# An antibody Fv against an integrase DNA-binding domain

The target is an integrase DNA-binding domain-containing protein from Paraburkholderia, possibly just one domain of it. The site spans a face of strands, nearby loops and a helix, with many lysines and arginines.

Target: MALTDVTIRNTKPGKKQQKLYNGGGLLLVTPTGSKRWIFKYRFAGKEKSLALGVYPDVPLADARKRRDDAREKLAAKH

Starting binder: VH: EVQLQESGPSLVKPSQTLSLTCSVTGVSIDVHEWNWIRKFPGNKFEYMGYIYILGGAYYNPSLKSRISFTRDTSKNQFYLKLNSVTTEDTATYYCAIQDLDIWGAGTTVTVSS VL: DVVMTQSPVSLPVSLGDQASISCRSSQSLVDYEGDSLLHWFLQKPGQSPKLLIYKASNRESGVPDRFSGSGSGTDFTFKISRVEAEDLGVYFCFQDLDEPFTFGGGTKLEIK

Backbone model:
């Protein structure tokens, strides 16, 4: 199911870090309530994550563009 | 092999801006996140923040009004500016790659009249 | 901020002793995959920090097997099975689950 802005706004922090899928990327909701956009990738055989920004400073549409830009940048280096 | 090296002034006067450079070899800075960390006298570390892969940064809220990070991919360098320093900003400053498995050697900055 | 509490502050040992260091966090450090984002560093005098253990129990490449980490959630332990002279320095736990990321206060491992 596609992530929506309503779902993001209504997601409250819990005791553990939560994830919301964003089509090849993730929004992480931390116990303190920070909502971070991340992109997972593999480098030198290891799974890695990189940050794309924080919601709402980086809204959903911008996060999707940043995810696609990051994927392209990492692919061009490999 | 990836290497990081901090450079900048060793002495800064109170109320001035501290400017530091991290020079990176062995990897392009535009495909990783990059961190600034400082260690105060007394073995106390403070995580200062990191630079996102696409530009922009996360800053520790304790420093947010005074701190900025920038980078120059053509020089493979990234930078720290800390405004309005006081003696409490005296520390050894480190840059480090994304997962903190590679650090620079550190540069000690003293804030004193 | 997530508070990281290390004990002891100073740990005097004889060479060959076991050493055990505790780190407790004020919040769970468990990520969405079930890993605890708690890491252990050593800083020797005059050197940069060196990563020893990542995600609570994983030894970084090149780190001797006498170093180990255990625990999950909020309570973590770092152990050295047989202390060697090269192990002396200050050990720090560090969390990168929740921003701002935070370090423990350090444990100085020293010869008694």
């Amino acid at each position: 199911m596609a992530l929506t802005d309503v779902t993001i706004r209504n997601t409250k922090p819990g005791k553990k870090q939560q994830k919301l899928y964003n089509g090849g990327g993730l929004l992480l909701v931390t116990p303190t309530g920070s909502k971070r956009w991340i992109f997972k990738y593999r480098f030198a055989g290891k799974e890695k994550s990189l940050a794309l920004g924080v919601y709402p400073d980086v809204p959903l549409a911008d996060a999707r563009k940043r995810r696609d830009d990051a994927r392209e940048k990492l692919a061009a280096k490999h | 092999e990836v290497q990081l090296q901090e450079s900048g002034p060793s002495l800064v006067k109170p109320s001035q801006t501290l400017s530091l450079t991290c020079s990176v070899t062995g990897v392009s800075i535009d495909v990783h996140e990059w961190n600034w960390i400082r260690k105060f006298p007394g073995n106390k570390f403070e995580y200062m923040g990191y630079i996102y892969i696409l530009g922009g940064a996360y800053y520790n809220p304790s420093l947010k009004s005074r701190i900025s990070f920038t980078r120059d991919t053509s020089k493979n360098q990234f930078y720290l500016k800390l405004n309005s320093v006081t003696t409490e900003d005296t520390a050894t400053y480190y840059c480090a790659i994304q997962d903190l498995d590679i650090w620079g050697a550190g540069t000690t900055v003293t804030v004193s009249s | 901020d997530v508070v990281m509490t290390q004990s002891p502050v100073s740990l005097p040992v004889s060479l060959g002793d076991q050493a055990s260091i505790s780190c407790r966090s004020s919040q769970s450090l468990v990520d969405y995959e079930g890993d605890s984002l708690l890491h252990w560093f050593l800083q020797k005098p005059g050197q940069s920090p060196k990563l020893l253990i990542y995600k609570a129990s994983n030894r970084e490449s090149g780190v001797p097997d006498r170093f180990s980490g255990s625990g999950s959630g909020t309570d973590f332990t770092f152990k050295i099975s047989r202390v060697e002279a090269e192990d002396l320095g200050v050990y720090f736990c560090f969390q990168d689950l929740d921003e701002p990321f935070t370090f423990g206060g350090g444990t100085k491992l020293e010869i008694k």

All structures and binding effects here are computed, not measured. Numbering runs sequentially along each chain. Binder residues are marked VH or VL, and unmarked residues are the target's. Each trial modifies the incumbent, the best design so far, and is compared with it.

## The strand face and its edges

Q: In trial 1, which direction does binding move with VH Y52R, VH D99Y and VL Y32N?

A: Sharply downward, by prediction. In the incumbent, VH Tyr52 rests on Ala51 and Gly53, and VH Asp99 forms a salt bridge with Lys48. VL Tyr32 lies against Gln17, Lys19, Leu26, Leu28 and Lys40. The variant has no reliable pose, but losing that broad ring and a charge pair could both matter.

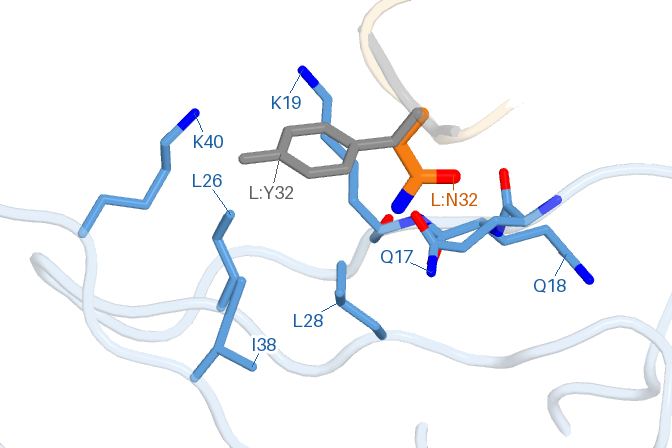
VL Y32N laid onto the earlier pose near Lys19, Leu26, Leu28 and Lys40, with the old side chain gray, the new orange and target residues blue. Here and below, any dashes link polar atoms that lie close in one sampled model; the text follows the consensus of the predictions, so the two can differ.

Q: In trial 2, is the binder improved by VH E33Y, VH L54Q and VL E33D?

A: It appears not; predicted binding worsens. VH Glu33 hydrogen-bonds to the Ala51 backbone, VH Leu54 leans on Arg66, Asp69 and Ala70, and VL Glu33 pairs with Lys40. Added bulk or polarity may disturb the VH contacts, though the variant cannot be placed with confidence.

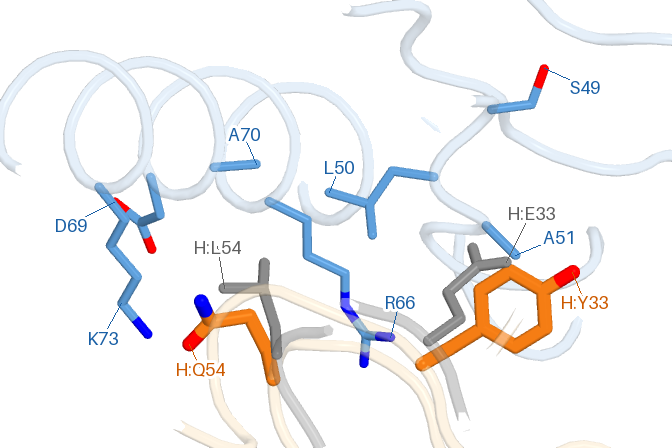
VH L54Q and VH E33Y near Leu50, Ala51, Arg66 and Asp69.

Q: For trial 3, predict how VH Y50F, VH Y52A and VL D31P shift affinity.

A: Downward; affinity likely drops. Both VH tyrosines cover Ala51, while VL Asp31 only brushes Gln17. The model settles on no pose, so lost packing and a proline-stiffened CDR-L1 remain guesses.

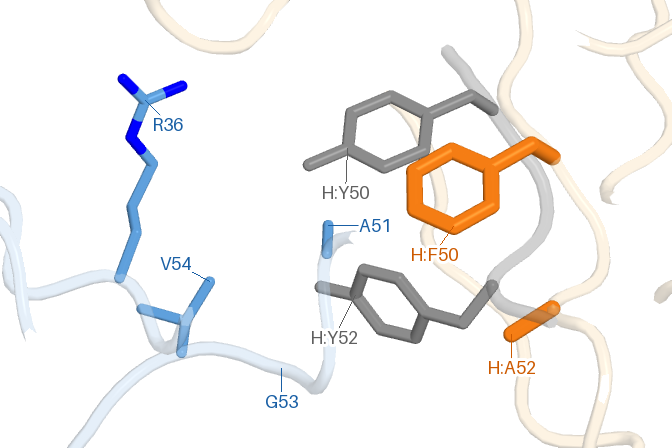
VH Y52A and VH Y50F near Ala51 and Gly53.

Q: In trial 4, should the combination of VH E33D, VL V30S and VL D98L be avoided?

A: Yes, modelled binding drops. VL Asp98 hydrogen-bonds to Thr30 and Thr32, which a leucine side chain cannot do. Aspartate at VH 33 may fall short of Ala51, while VL Val30 has little contact to lose. The new pose is uncertain.

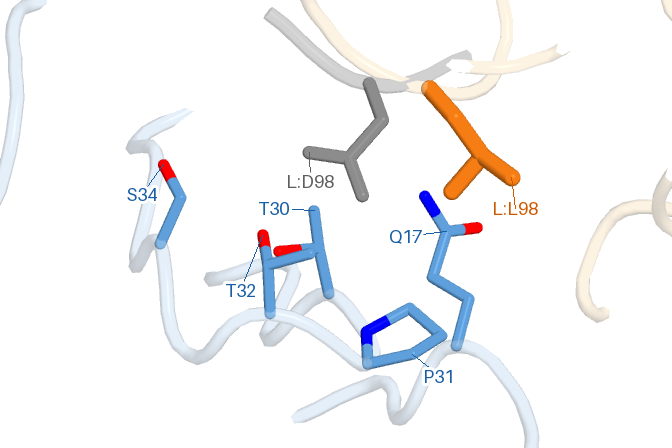
VL D98L near Thr30, Pro31 and Thr32.

## CDR-H2 and CDR-L1

Q: Is the trial 5 variant, with VH D30S, VH Y50S and VH Y52R, a weaker or stronger partner?

A: Weaker, the prediction suggests, and it has no dependable pose. Serine cannot keep the salt bridge from VH Asp30 to Lys77, and both rings over Ala51 go. Arginine also brings positive charge toward an already basic site.

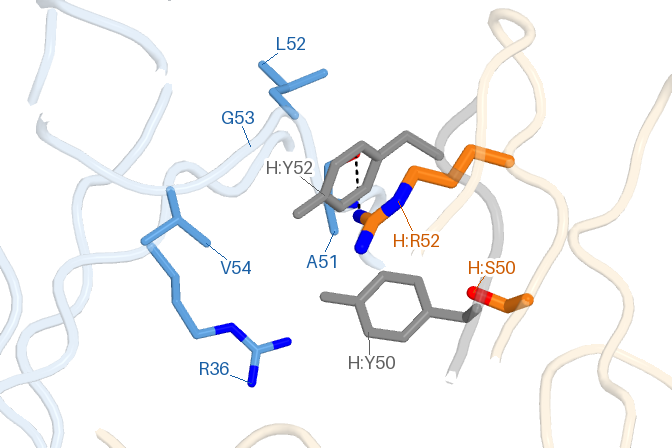
VH Y52R and VH Y50S near Arg36, Ala51 and Gly53.

Q: In trial 6, are VH Y50N, VH I53Q and VL Y32F expected to increase affinity?

A: No; a large decrease is expected. VH Ile53 nestles against Leu50, Lys73 and Leu74, a greasy patch that probably suits glutamine poorly. The ring at VH 50 also goes, as does the VL Tyr32 hydroxyl that can bond to Lys40. No trustworthy pose shows which matters most.

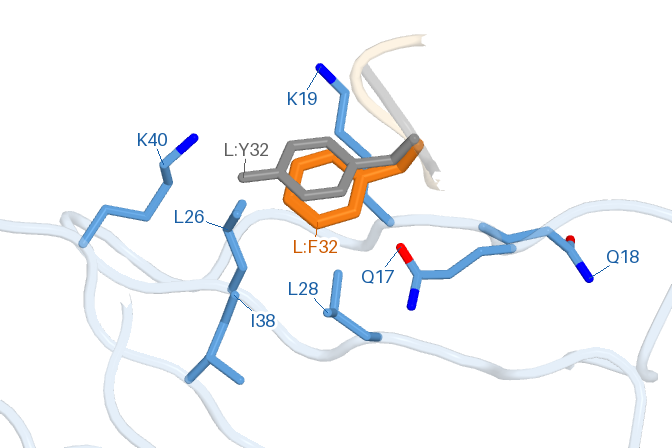
VL Y32F laid onto the earlier pose near Lys19, Leu28 and Lys40.

Q: In trial 7, which direction does binding move with VH E33R, VH I53P and VL D31Y?

A: Downward, in the model. The replacements reverse the charge beside Ala51, put proline at the Leu50 patch and enlarge a residue that scarcely meets Gln17. Charge or loop shape may be responsible, but the pose is unresolved.

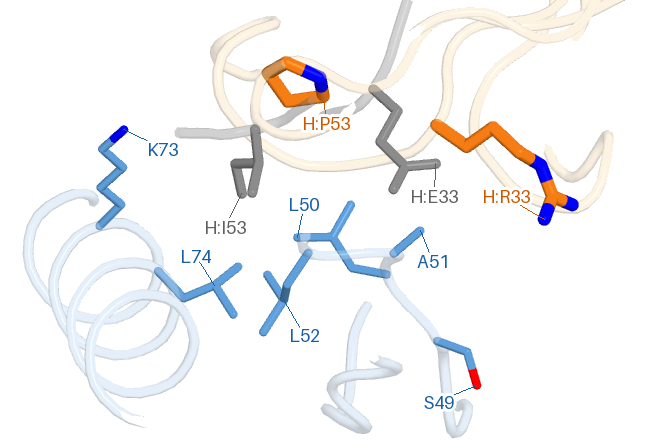
VH I53P and VH E33R near Leu50, Ala51, Lys73 and Leu74.

Q: In trial 8, is the binder improved by VL S28R, VL Y32R and VL F101N?

A: It appears not; predicted binding worsens greatly. VL Ser28 only grazes Lys15, and VL Phe101 only grazes Arg36. The new arginines would approach Lys15, Lys19 and Lys40, so repulsion plus the loss of VL Tyr32 is plausible. No firm pose is available to check this.

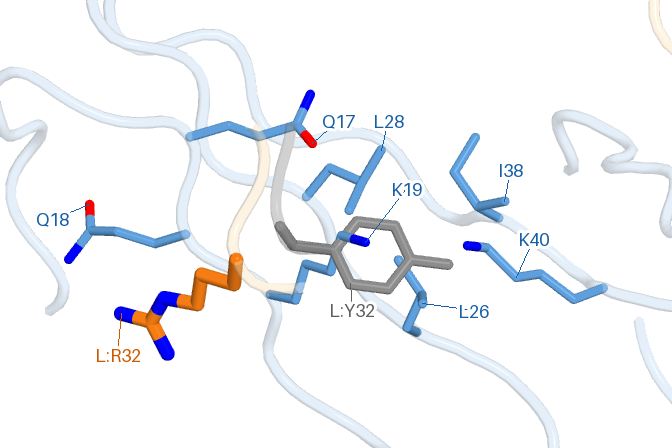
VL Y32R near Lys19, Leu26, Leu28 and Lys40.

## The helix and the basic side chains

Q: For trial 9, predict how VH H32D and VH Y50M shift affinity.

A: Upward; affinity likely rises, and this variant becomes the incumbent. VH His32 lay against Phe43, whereas VH Asp32 forms a salt bridge with Lys77. VH Met50 keeps only a faint touch on Ala51. Elsewhere, VL Glu60 and VL Tyr54 engage Lys46, and VH Arg71 no longer crowds Lys73. Better charge matching may explain the gain, though neither replacement is tested alone.

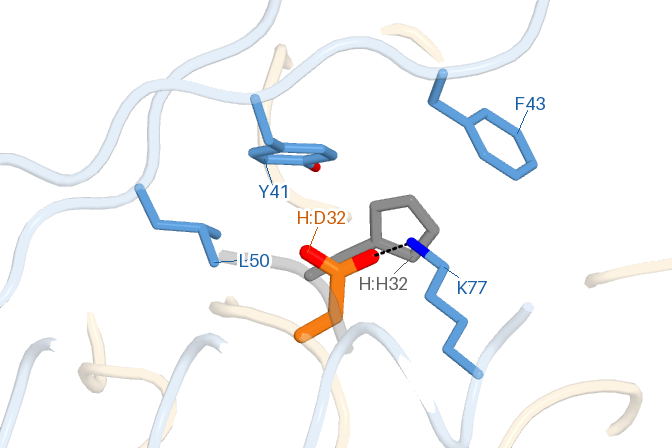
VH H32D near Phe43 and Lys77.

Q: In trial 10, should the combination of VH G55R, VL S28G and VL Y32F be avoided?

A: Yes, computed binding drops. VH Arg55 gains a salt bridge with Asp62 and a backbone hydrogen bond to Arg66, but sits close to that arginine's positive charge. VL Gly28 loses a light touch on Lys15, and VH Ile53 leaves Lys73. VL Phe32 keeps the tyrosine's contacts and adds packing on Lys40, so the contacts do not clearly explain the decline.

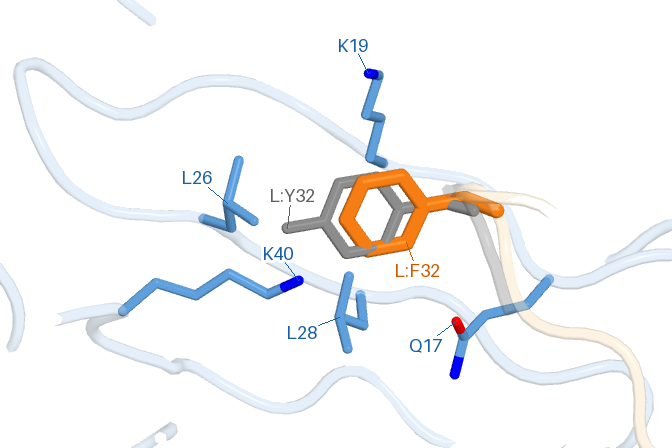
VL Y32F near Gln17, Lys19, Leu26, Leu28 and Lys40.

Q: Is the trial 11 variant, with VH L54Y, VH Q98E and VL F101I, a weaker or stronger partner?

A: Much weaker, by prediction, with no convincing pose. Tyrosine may be too bulky where VH Leu54 meets the helix. VH Gln98 hydrogen-bonds to Tyr41 and the Ser49 backbone, and glutamate lacks its amide donor. VL Phe101 has only marginal contact to give up.

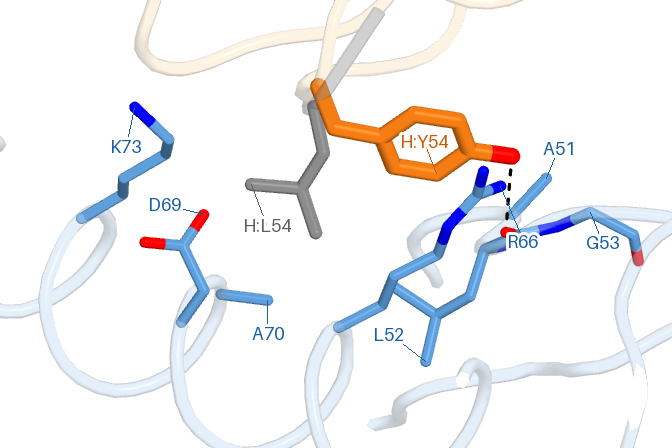
VH L54Y near Arg66, Asp69, Ala70 and Lys73.

Q: In trial 12, are VH V31T, VL E33D and VL F101Y expected to increase affinity?

A: Yes, an increase is expected, and all three pass into the new incumbent. VH Thr31 packs against Lys73 as well as Lys77, where valine reached only Lys77. The shorter VL Asp33 keeps the Lys40 salt bridge while standing clear of Glu47 in this model. VL Tyr101 adds a hydrogen bond to Arg36. Together these may outweigh the packing lost by VH Leu54 on Lys73 and VL Leu97 on Gln17.

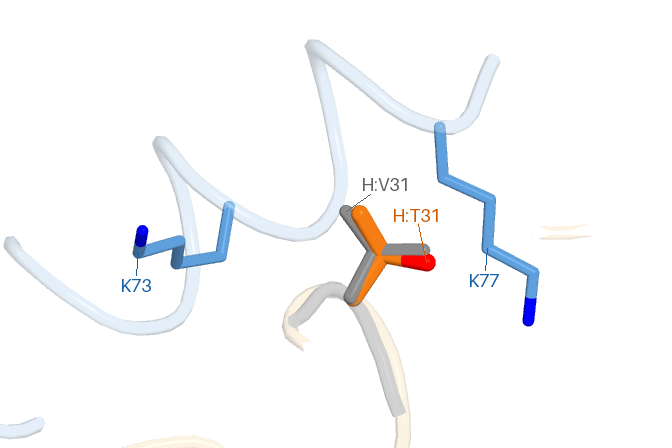
VH V31T near Lys73 and Lys77.

## CDR-L3 and the contacts across from it

Q: In trial 13, which direction does binding move with VH Y52W, VL L97I and VL E99N?

A: Downward, as modelled. VH Trp52 extends its packing to Val54, and VL Ile97 trades Pro31 for Gln17. VL Asn99 gives up the glutamate's salt bridge with Arg36 and hydrogen bond to Ser34, which is the likeliest cost.

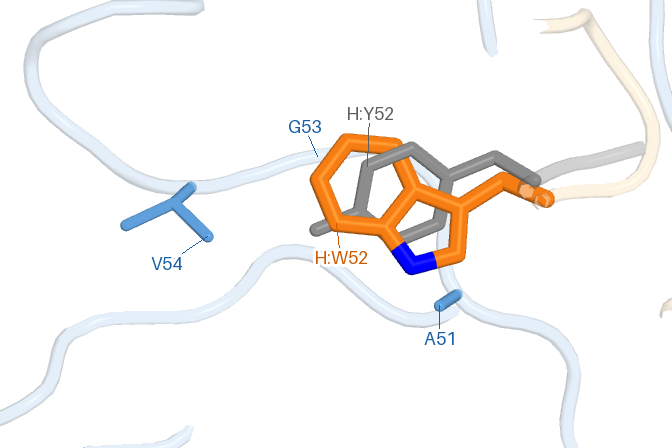
VH Y52W near Ala51, Gly53 and Val54.

Q: In trial 14, is the binder improved by VH L54D, VL V30P and VL D31E?

A: It appears not; predicted binding falls steeply and the pose becomes unreliable. Aspartate replaces a leucine that rests on Arg66 and Asp69, and may be repelled by Asp69. The VL positions only skim Gln17, but proline could distort the loop carrying VL Tyr32.

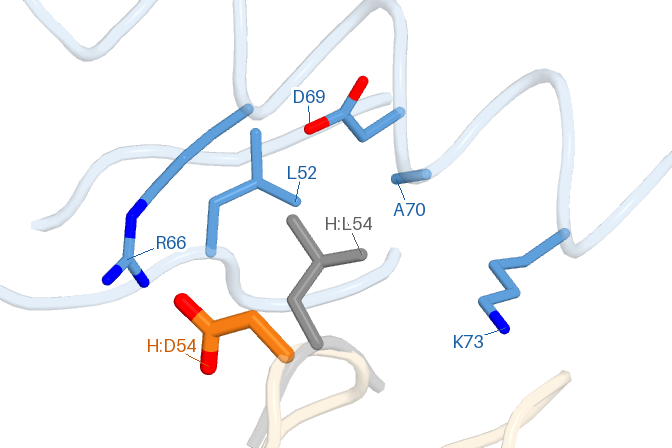
VH L54D laid onto the earlier pose near Arg66, Asp69 and Lys73.

Q: For trial 15, predict how VH Y52H, VL Y32F and VL Y101W shift affinity.

A: Downward; affinity likely drops a long way. VH His52 keeps Ala51 but loses Gly53, and VL Trp101 loses the hydrogen bond to Arg36. VL Phe32 gains packing on Leu26 and Leu28. These modest changes do not account for so large a fall.

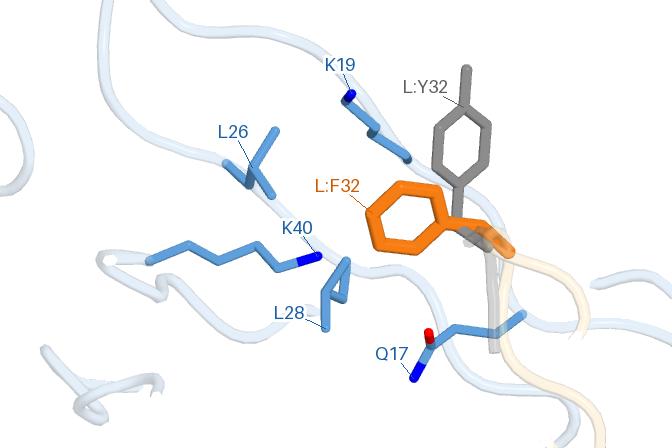
VL Y32F near Gln17, Lys19, Leu26 and Leu28.

Q: In trial 16, should the combination of VH D30E, VL D96Y and VL Y101W be avoided?

A: Not necessarily; it is predicted to be about neutral, and the incumbent stays. VH Glu30 preserves the aspartate's salt bridge, by now with Lys73. Both VL positions lose touch with Arg36, and VH Gln98 loses its hydrogen bonds. New contacts, including a salt bridge from VH Asp101 to Lys46, may compensate. VL Y101W alone therefore seems unlikely to explain trial 15.

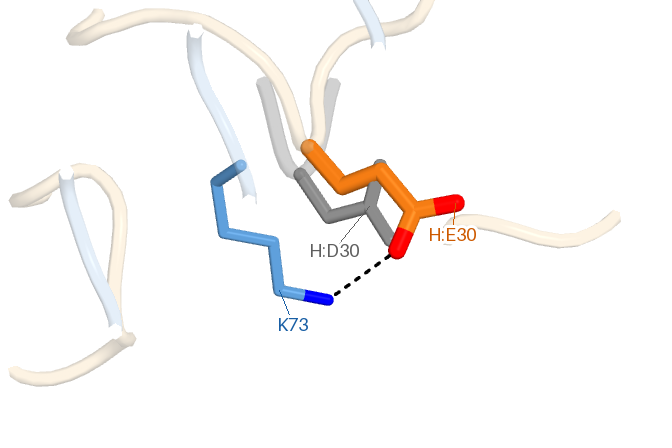
VH D30E near Lys73.

Q: Is the trial 17 variant, with VH Y52E, VL V30D and VL D98E, a weaker or stronger partner?

A: Stronger, the prediction suggests, and it becomes the incumbent. VL Asp30 packs on Lys16 and makes a backbone-to-backbone hydrogen bond with Gln17, which valine scarcely touched. VL Glu98 keeps the bonds to Thr30 and Thr32, and VL Tyr32 adds contact with Gln18. VH Glu52 retains Ala51 but loses Gly53, so a ring is not essential there. Extra negative charge may suit this basic surface, though no single replacement can take the credit.

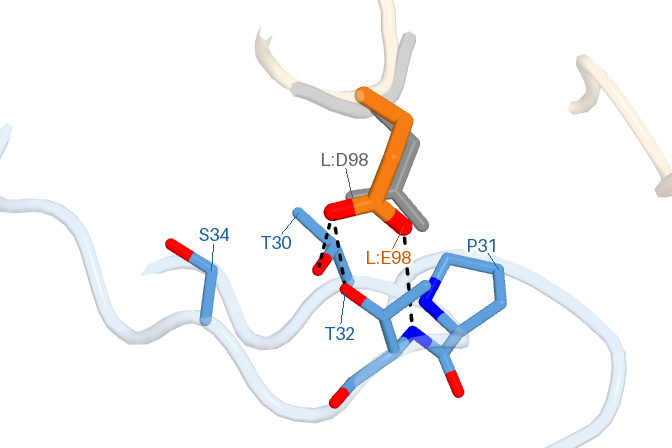
VL D98E near Thr30, Pro31 and Thr32.

## The whole interface

The best design is the trial 17 variant, predicted to bind far better than the start and modelled with confidence. It carries VH V31T, H32D, Y50M and Y52E, with VL V30D, E33D, D98E and F101Y.

Final binder: VH: EVQLQESGPSLVKPSQTLSLTCSVTGVSIDTDEWNWIRKFPGNKFEYMGMIEILGGAYYNPSLKSRISFTRDTSKNQFYLKLNSVTTEDTATYYCAIQDLDIWGAGTTVTVSS VL: DVVMTQSPVSLPVSLGDQASISCRSSQSLDDYDGDSLLHWFLQKPGQSPKLLIYKASNRESGVPDRFSGSGSGTDFTFKISRVEAEDLGVYFCFQDLEEPYTFGGGTKLEIK

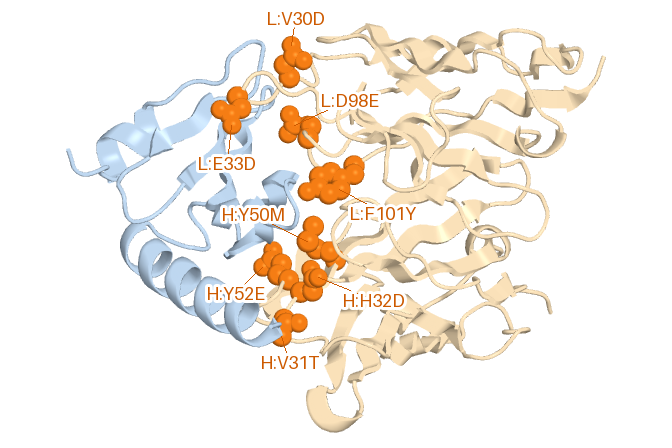
The final complex, with the target pale blue, the binder pale orange and side chains that differ from the start as orange spheres.

Q: What does this target want from a binder?

A: The predictions favor acidic side chains facing its basic ones: VH 30 and 32 at Lys73 and Lys77, VH 99 at Lys48, VL 33 at Lys40, VL 60 at Lys46 and VL 99 beside Arg36. They also favor a carboxylate at VL 98 for Thr30 and Thr32, and hydrogen bonding from VH Glu33 and VH Gln98 to the strands. Packing comes from tyrosine at VL 32 and aliphatic side chains at VH 53 and 54; every variant that changes one of these three fares worse.

The predictions disfavor added arginines, prolines in CDR-H2 or CDR-L1, and acid placed beside Asp69. Because every trial combines replacements, these are trends, not proven effects of single residues.